# Designing a nanobody against the ribonuclease VapC

VapC is the RNA-cleaving toxin of bacterial VapBC toxin–antitoxin systems, and this one comes from Pseudomonadota.

Target sequence: MRAADVFLDTNVVLYLLSADARKADVAETLIQRGGTVSVQVLNEAAAVARRKLQMPLAEIREWLAAVRACCAVVPLTVAEHDEALRLCERYALAFYDALIVAAALAAGAQVLYTEDLQPGLVIDGRLQVVNPFAVDN

The binder is a 119-residue nanobody, numbered sequentially along its chain rather than by an antibody scheme.

Starting design: EVQLVESGGGLVQPGGSLRLSCAASGFVFVLYRMSWVRQAPGKGLEWVSYISRGGSTINYADSVKGRFTISRDNSKNTLYLQMNSLRAEDTASYYCARHSLSGGGFVVWGQGTLVTVSS

Predicted complex (target, then binder):
């Protein structure tokens, strides 16, 4: 699967820092293969690392620079905001979940890796939501 | 397969210099903080030096400060240790070590490279 076909949610980036070795290894494998994240994924990761992990800003900068070296980064525009509102209505998604999906669709991804959405959900017949951390595979 | 392979050790006179290299493969090198650790014959492990993911934070053990320089080249997946003004007490096997992503412990290290400082 090409890197351009994959979009990574915030929890994949955060699991790089996890004490759960299995989840950290899964996250590393996904990041090493490459893929796409949005600027919002980076912002959310930074905020969580600062607030919940009390990471120094210098370490957050280095960690997210390492993610950016492996993954393409896409911006969010009004188009993704409008798409998120449509997705909320059509799929009953919470807004920030819909915004991640909108960013994945805009990036042309075929797969969104996340722990938080319903696994197996297919958006617009073309974006499959996959939980890479599930143990029942 | 995750690997760290050290090289550059050898026999050197006191006051001499050596440059150690550690080639990393099988993992995303830039994501990991790295250290050098050494073990003198018949002794325990001694931490030598630390470098952050991007190289902005560097620390040394007091015993090597001012004489050793740690560096990394993330484009080549390589960690380095420049050792100057070597002393007999620097004789040891030198290992590069990958820190865990979430903690301070070491998860992976190599087979080591022997440095012998003697006249």
């Amino acid at each position: 699967m090409r890197a351009a076909d994959v979009f990574l949610d915030t929890n994949v980036v955060l699991y790089l820092l996890s004490a759960d070795a299995r989840k950290a290894d899964v996250a590393e494998t996904l990041i090493q293969r490459g893929g796409t994240v949005s600027v919002q994924v980076l912002n959310e990761a930074a905020a969580v690392a600062r607030r919940k992990l009390q990471m120094p800003l210098a370490e957050i900068r280095e960690w997210l620079a390492a993610v950016r070296a492996c993954c393409a980064v896409v911006p969010l525009t009004v188009a993704e905001h409008d798409e998120a509102l449509r997705l909320c209505e059509r799929y009953a998604l919470a807004f920030y979940d819909a915004l991640i999906v909108a960013a994945a669709l805009a990036a042309g991804a075929q797969v969104l890796y996340t722990e938080d959405l319903q696994p197996g959900l297919v958006i617009d017949g073309r974006l499959q939501v996959v939980n890479p951390f599930a143990v029942d595979n | 397969e995750v690997q760290l392979v050290e090289s550059g050790g050898g026999l050197v006179q006191p006051g001499g210099s050596l440059r150690l290299s550690c080639a990393a493969s099988g993992f995303v090198f830039v994501l990991y903080r790295m250290s050098w650790v050494r073990q003198a014959p018949g002794k325990g492990l001694e931490w030598v030096s630390y470098i952050s993911r991007g190289g902005s934070t560097i620390n040394y053990a007091d015993s090597v400060k001012g004489r050793f320089t740690i560096s990394r080249d993330n484009s080549k997946n390589t960690l380095y240790l420049q050792m100057n003004s070597l002393r007999a007490e620097d004789t040891a096997s030198y290992y590069c070590a990958r820190h865990s992503l979430s903690g301070g412990g070491f998860v992976v290290w190599g087979q080591g490279t022997l440095v012998t400082v003697s006249s």

The site is mostly helical, spanning parts of target residues 16–32 and 58–70. It mixes the acidic D25, E28, E59 and E62 with nonpolar residues such as L16, L17, I31 and A66. All structures and binding outcomes here are computed, not measured. The starting design, which has no reliably predicted pose, is the first working design.

## Round 1: F27→M + L101→R

Engineered into the working design, F27→M + L101→R tightens predicted binding. A definite pose appears, with R101 in CDR3 forming salt bridges to target D25 and E28 and packing against L17 and A24. M27 in CDR1 only grazes target E28.

Arginine suits this patch, offering a hydrocarbon stem to the nonpolar residues and a positive tip to the acids. It is the likelier contributor, though the mutations are not tested separately. Both carry forward.

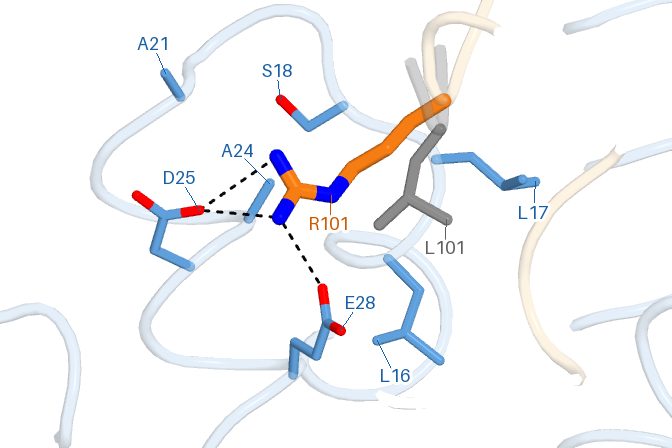
L101→R beside target L17, A24, D25 and E28, with the old side chain gray, the new one orange and target residues blue. Only one of the repeated predictions is pictured each time, with dashes for its possible hydrogen bonds; some don't hold up in repeat predictions, and the text doesn't count them.

## Round 2: S52→L + T57→N

The S52→L + T57→N variant is predicted to bind far less tightly than the working design. Beforehand, S52 in CDR2 hydrogen-bonds to target E62, and T57 brushes the same residue. The variant has no dependable pose, so its contacts cannot show which mutation is responsible. The pair is dropped.

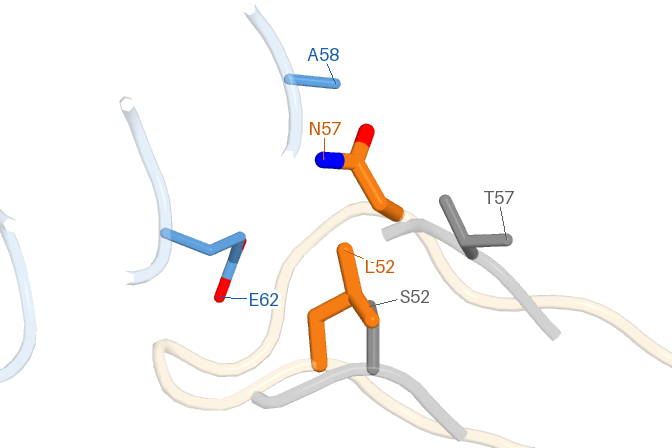
S52→L and T57→N beside target A58 and E62.

## Round 3: S52→L + R53→Q + G54→A + S56→A

The S52→L + R53→Q + G54→A + S56→A change helps predicted binding. L52 trades serine's hydrogen bond for packing on target E59 and E62. Q53 gives up arginine's salt bridge to target E59 and contact with W63, packing instead on E62 and A66. A56 loses serine's side-chain bond, but positions 53, 54 and 56 all keep their backbone hydrogen bonds to target E62.

The unchanged T57 now packs on that glutamate and bonds to it through both backbone and side chain. A closer fit of the whole loop may outweigh the lost polar contacts. All four mutations are kept, and leucine at 52 is evidently tolerable in this setting.

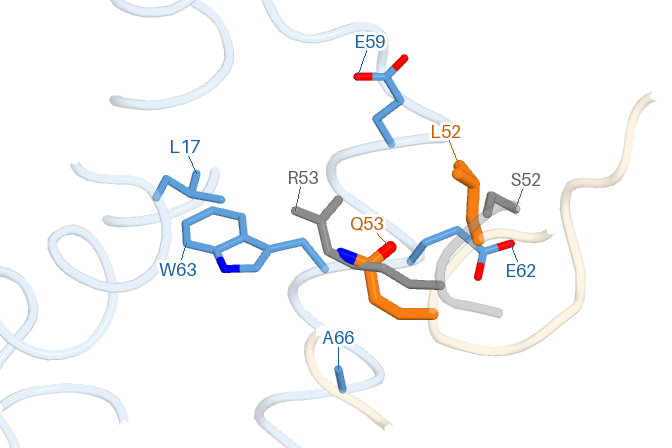
R53→Q and S52→L with target E59, E62, W63 and A66.

## Round 4: V30→P + Q53→R

With V30→P + Q53→R, predicted binding goes down sharply, and no reliable pose remains. In the working design, V30 and Q53 both rest against target A66. Proline could distort CDR1, while arginine might fit the remodelled CDR2 less well than the original loop. Neither mutation is retained.

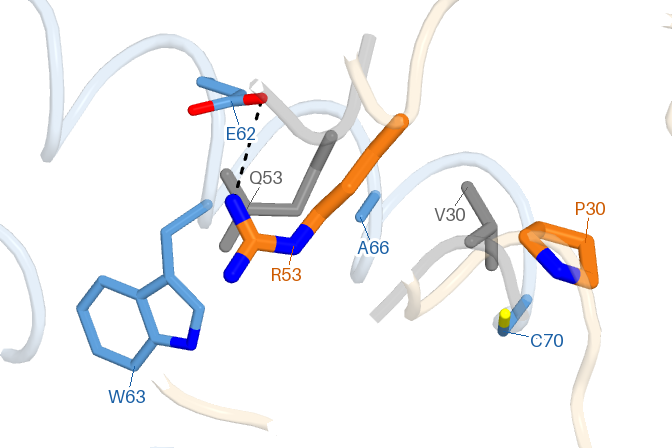
Q53→R and V30→P near target E62, W63, A66 and C70.

## Round 5: M27→F + A54→S

Introduced into the working design, M27→F + A54→S greatly loosens predicted binding. M27 has only a glancing contact with target E28, and A54 bonds to target E62 through the backbone. Those contacts do not explain why the variant loses a clear pose, although the starting design also has F27 and lacks one. The working design stands.

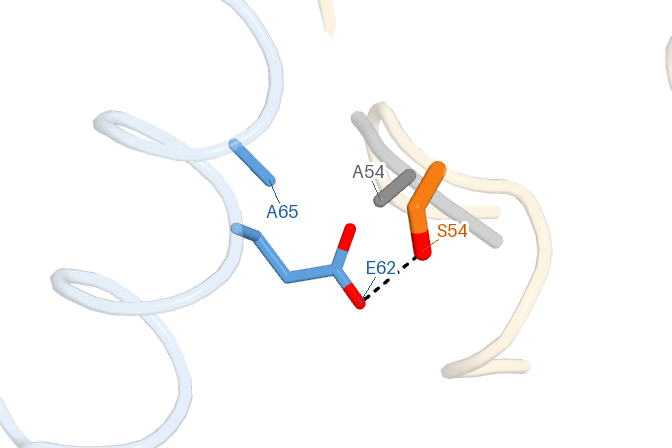
A54→S beside target E62 and A65.

## Round 6: V28→G + V107→D

The complex with the V28→G + V107→D variant is computed to be tighter than that of the working design. G28 in CDR1 loses valine's packing on target E28 and Q32 but keeps the backbone hydrogen bond to E28. Position 107 in CDR3 makes no lasting target contact before or after.

Glycine may let the loop settle more comfortably, but the contacts alone do not account for the gain. Both mutations carry forward.

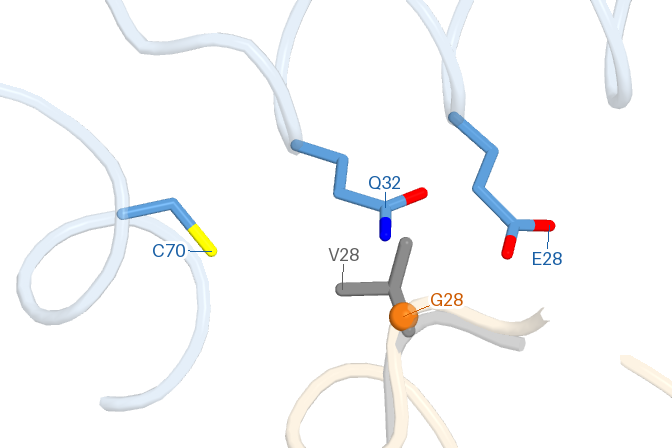
V28→G with target E28, Q32 and C70.

## Round 7: L52→S + Q53→A + A54→G + R101→G

The L52→S + Q53→A + A54→G + R101→G change badly hurts predicted binding and leaves the pose unresolved. It shortens CDR2 side chains around target E59, E62 and A66. It also removes the arginine that pairs with target D25 and E28 and, at this stage, packs on L16 and A24. With both regions stripped at once, the blame cannot be divided. The set is discarded.

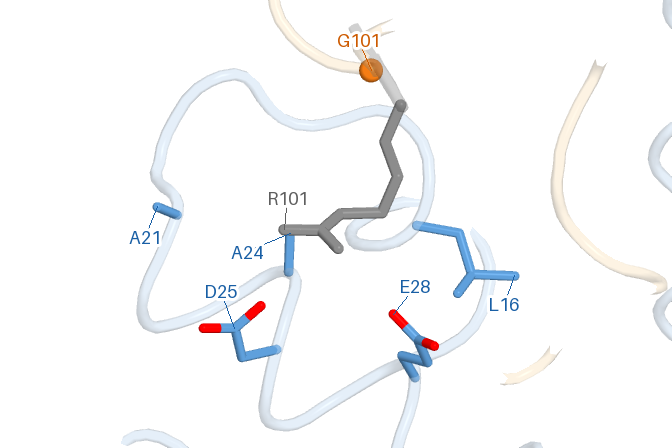
R101→G, laid onto the earlier design's pose, with target L16, A24, D25 and E28.

## Round 8: M27→N + R101→Y

For M27→N + R101→Y, predicted binding falls steeply. Y101 packs on target L16 and L17 but cannot replace the salt bridges to D25 and E28. N27 packs on target Q32, which methionine only skims, while the binder's G28 loses its backbone bond to target E28.

Nonpolar contact at 101 seems a poor substitute for positive charge, though N27 may share the cost. Neither is kept.

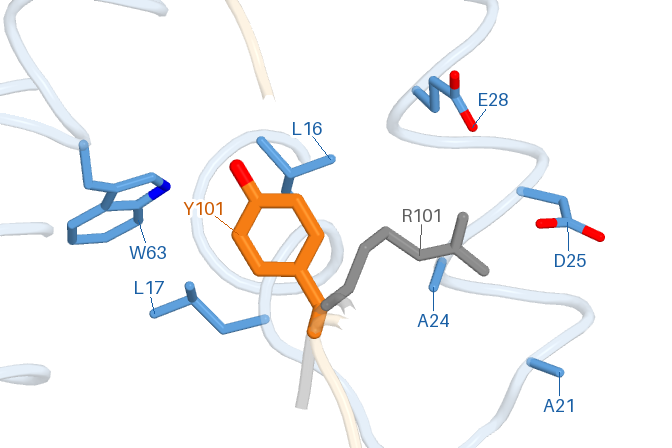
R101→Y among target L16, L17, A24, D25 and E28.

## Round 9: Y32→L + G104→D

Built into the working design, Y32→L + G104→D substantially weakens predicted binding, and no trustworthy pose is found. Y32 in CDR1 packs on target E28 and makes a hydrogen bond that leucine's side chain cannot. G104 has no stable target contact, but aspartate there could restrict CDR3 or bring negative charge toward an acidic surface. This round cannot separate the effects, and the pair is dropped.

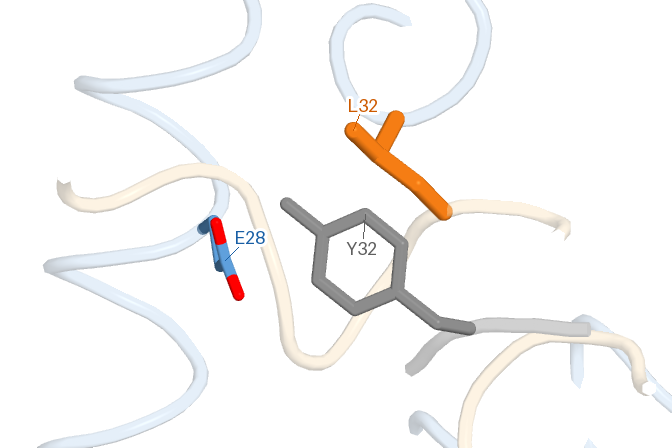
Y32→L beside target E28.

## Round 10: G28→S + L52→E + G55→F + S102→T

The G28→S + L52→E + G55→F + S102→T variant is expected to bind much less tightly than the working design. It has no settled pose. Previously, G28 and G55 make backbone bonds to target E28 and E62 respectively, and S102 packs on target A19.

Glutamate at 52 would face target E59 and E62, making repulsion plausible, and replacing either glycine could strain its loop. No single cause is established, and nothing carries forward.

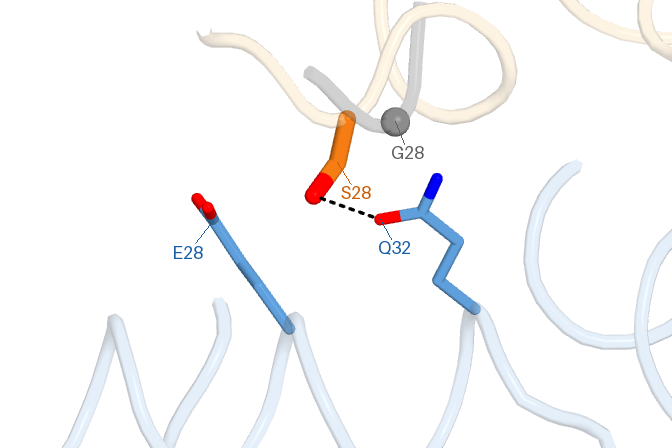
G28→S near target E28 and Q32.

## Round 11: M27→F + R101→G

The M27→F + R101→G change is strongly detrimental to predicted binding, again leaving no clear pose. M27 only skims target E28 and Q32, whereas removing R101 takes away both its salt bridges and its packing. The arginine is the more obvious loss, but F27 also features in the setback of round 5. Both mutations are discarded.

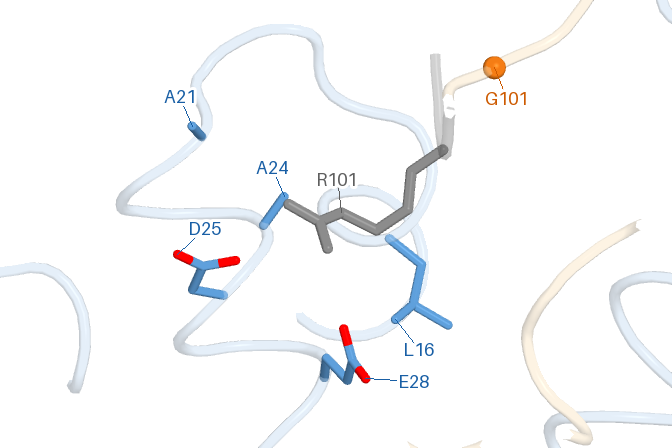
R101→G, superposed on the earlier design's pose, near target L16, A24, D25 and E28.

## Round 12: V30→T + T57→I

With V30→T + T57→I, computed binding drops markedly. T30 packs on target A66 as valine does. I57 preserves the packing and backbone bond to target E62 but loses threonine's side-chain hydrogen bond.

That points to the hydroxyl at 57, although placing a polar group against the target's alanine at binder position 30 could also cost something. The working design is unchanged.

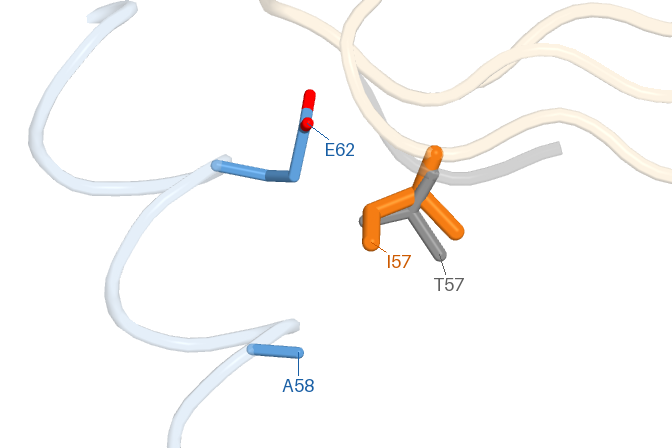
T57→I beside target A58 and E62.

## Round 13: S102→N + G105→A

Added to the working design, S102→N + G105→A roughly preserves predicted binding. Serine's packing on target A19 gives way to a faint contact between N102 and target L17. Position 105 stays free of persistent target contacts. These CDR3 positions appear to tolerate modest changes, but the pair offers no gain and is not adopted.

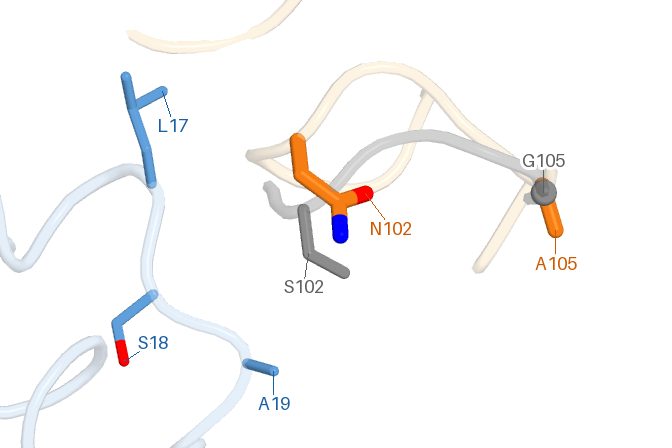
S102→N and G105→A near target L17, S18 and A19.

## Round 14: Y32→L + S102→N

The Y32→L + S102→N variant is predicted to bind more tightly than the working design. L32 loses tyrosine's hydrogen bond to target E28 but still packs against it. N102 packs on target A19 as serine does, and R101 regains contact with target L17.

The smaller residue at 32 may let the neighboring CDR3 seat better. Since N102 brings no gain in round 13, leucine is the likelier contributor, and G104→D becomes the main suspect in round 9. Both mutations are kept.

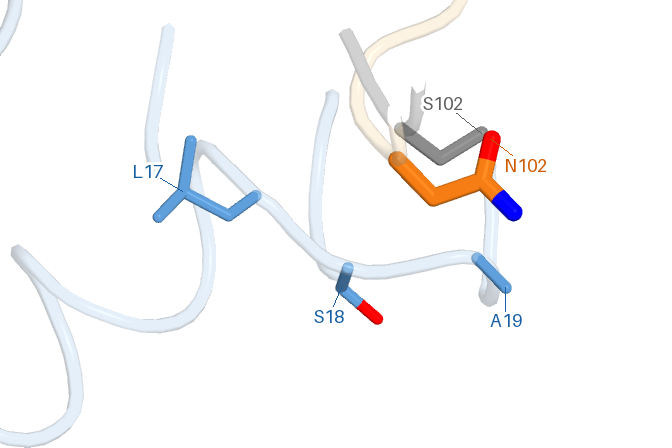
S102→N with target L17, S18 and A19.

## Round 15: M27→N + A54→N

The M27→N + A54→N change severely hurts predicted binding, and the pose becomes uncertain. M27 by now makes a backbone hydrogen bond to target Q32, as A54 does to target E62. Asparagine could in principle keep these bonds, so any explanation probably lies in loop shape or crowding. The pair is dropped.

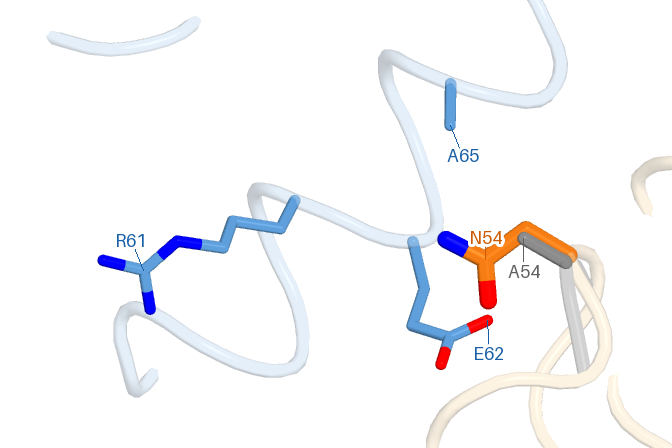
A54→N, laid onto the earlier design's pose, with target R61, E62 and A65.

## Round 16: L31→F + L52→T

For L31→F + L52→T, predicted binding goes down a long way. L31 in CDR1 nestles among target L16, E28, I31, A66 and C70, and phenylalanine keeps these contacts while adding Q32. T52 gains a hydrogen bond to target E62 but loses the packing on E59.

Elsewhere, A56 gains packing on target E62, but L32 loses its packing on target E28, Q53 leaves target A66, and T57 loses its backbone bond to target E62. The larger ring or the shorter residue at 52 may unseat the loops despite the new contacts. Neither is retained.

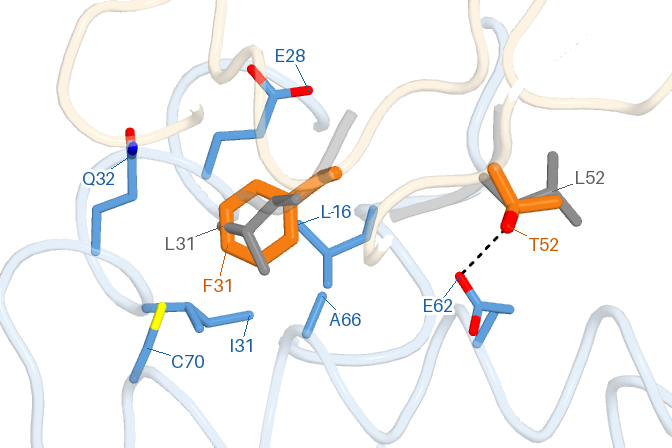
L31→F and L52→T with target L16, E28, I31, E62, A66 and C70.

## Round 17: L32→Y + T57→K

Engineered into the working design, L32→Y + T57→K considerably loosens predicted binding. Y32 restores the hydrogen bond to target E28, but R101 loses contact with target L17, reversing the pattern of round 14. K57 keeps the packing and backbone bond to target E62, yet loses the side-chain hydrogen bond and forms no salt bridge. As in round 12, the missing hydroxyl may matter. The pair is discarded.

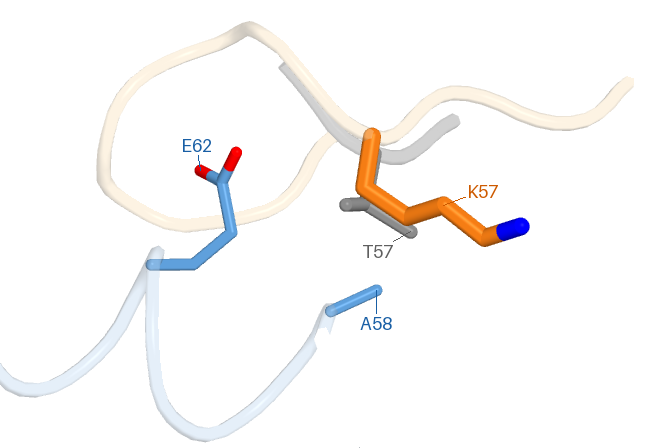
T57→K beside target A58 and E62.

## The final design and what the target wants

The best design is the one from round 14, combining the mutations of rounds 1, 3, 6 and 14. It has a confidently modelled interface and is predicted to bind far better than the start.

Final design: EVQLVESGGGLVQPGGSLRLSCAASGMGFVLLRMSWVRQAPGKGLEWVSYILQAGATINYADSVKGRFTISRDNSKNTLYLQMNSLRAEDTASYYCARHSRNGGGFDVWGQGTLVTVSS

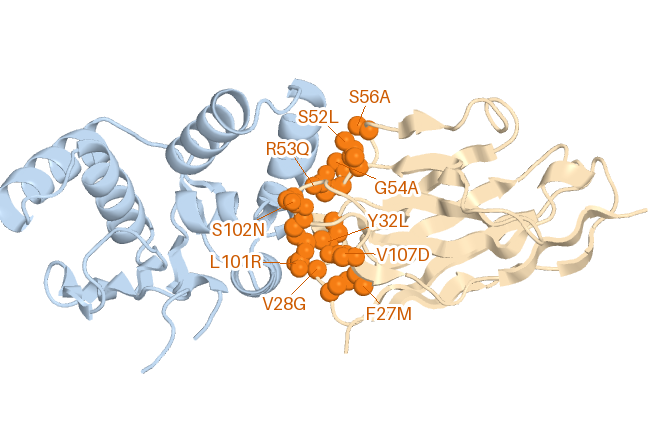
The whole final complex, with the target pale blue, the binder pale orange and side chains that differ from the start as orange spheres.

The predictions favor an interface shared among the CDRs, with the caution that every mutation is tested alongside others. In CDR3, they favor arginine at 101, pairing with target D25 and E28 while packing on L16, L17 and A24. Position 102, beside target A19, accepts serine or asparagine.

In CDR2, they favor backbone hydrogen bonds from positions 53–57 to target E62, with glutamine at 53 and small residues at 54–56. Leucine at 52 supplies packing on target E59 and E62, and threonine at 57 supplies a well-placed hydroxyl. In CDR1, they favor leucine at 31 in the largely nonpolar patch, leucine at 32 against target E28, and valine at 30. M27 and G28 add backbone bonds to target Q32 and E28 respectively.

The predictions argue against removing the charge at 101, replacing T57, or adding acids at 52 or 104. Variants with phenylalanine or asparagine at 27, polar residues at 54, or phenylalanine at 31 or 55 also fare poorly. On this surface, the modelled fit of each whole loop appears to matter more than an extra hydrogen bond or salt bridge.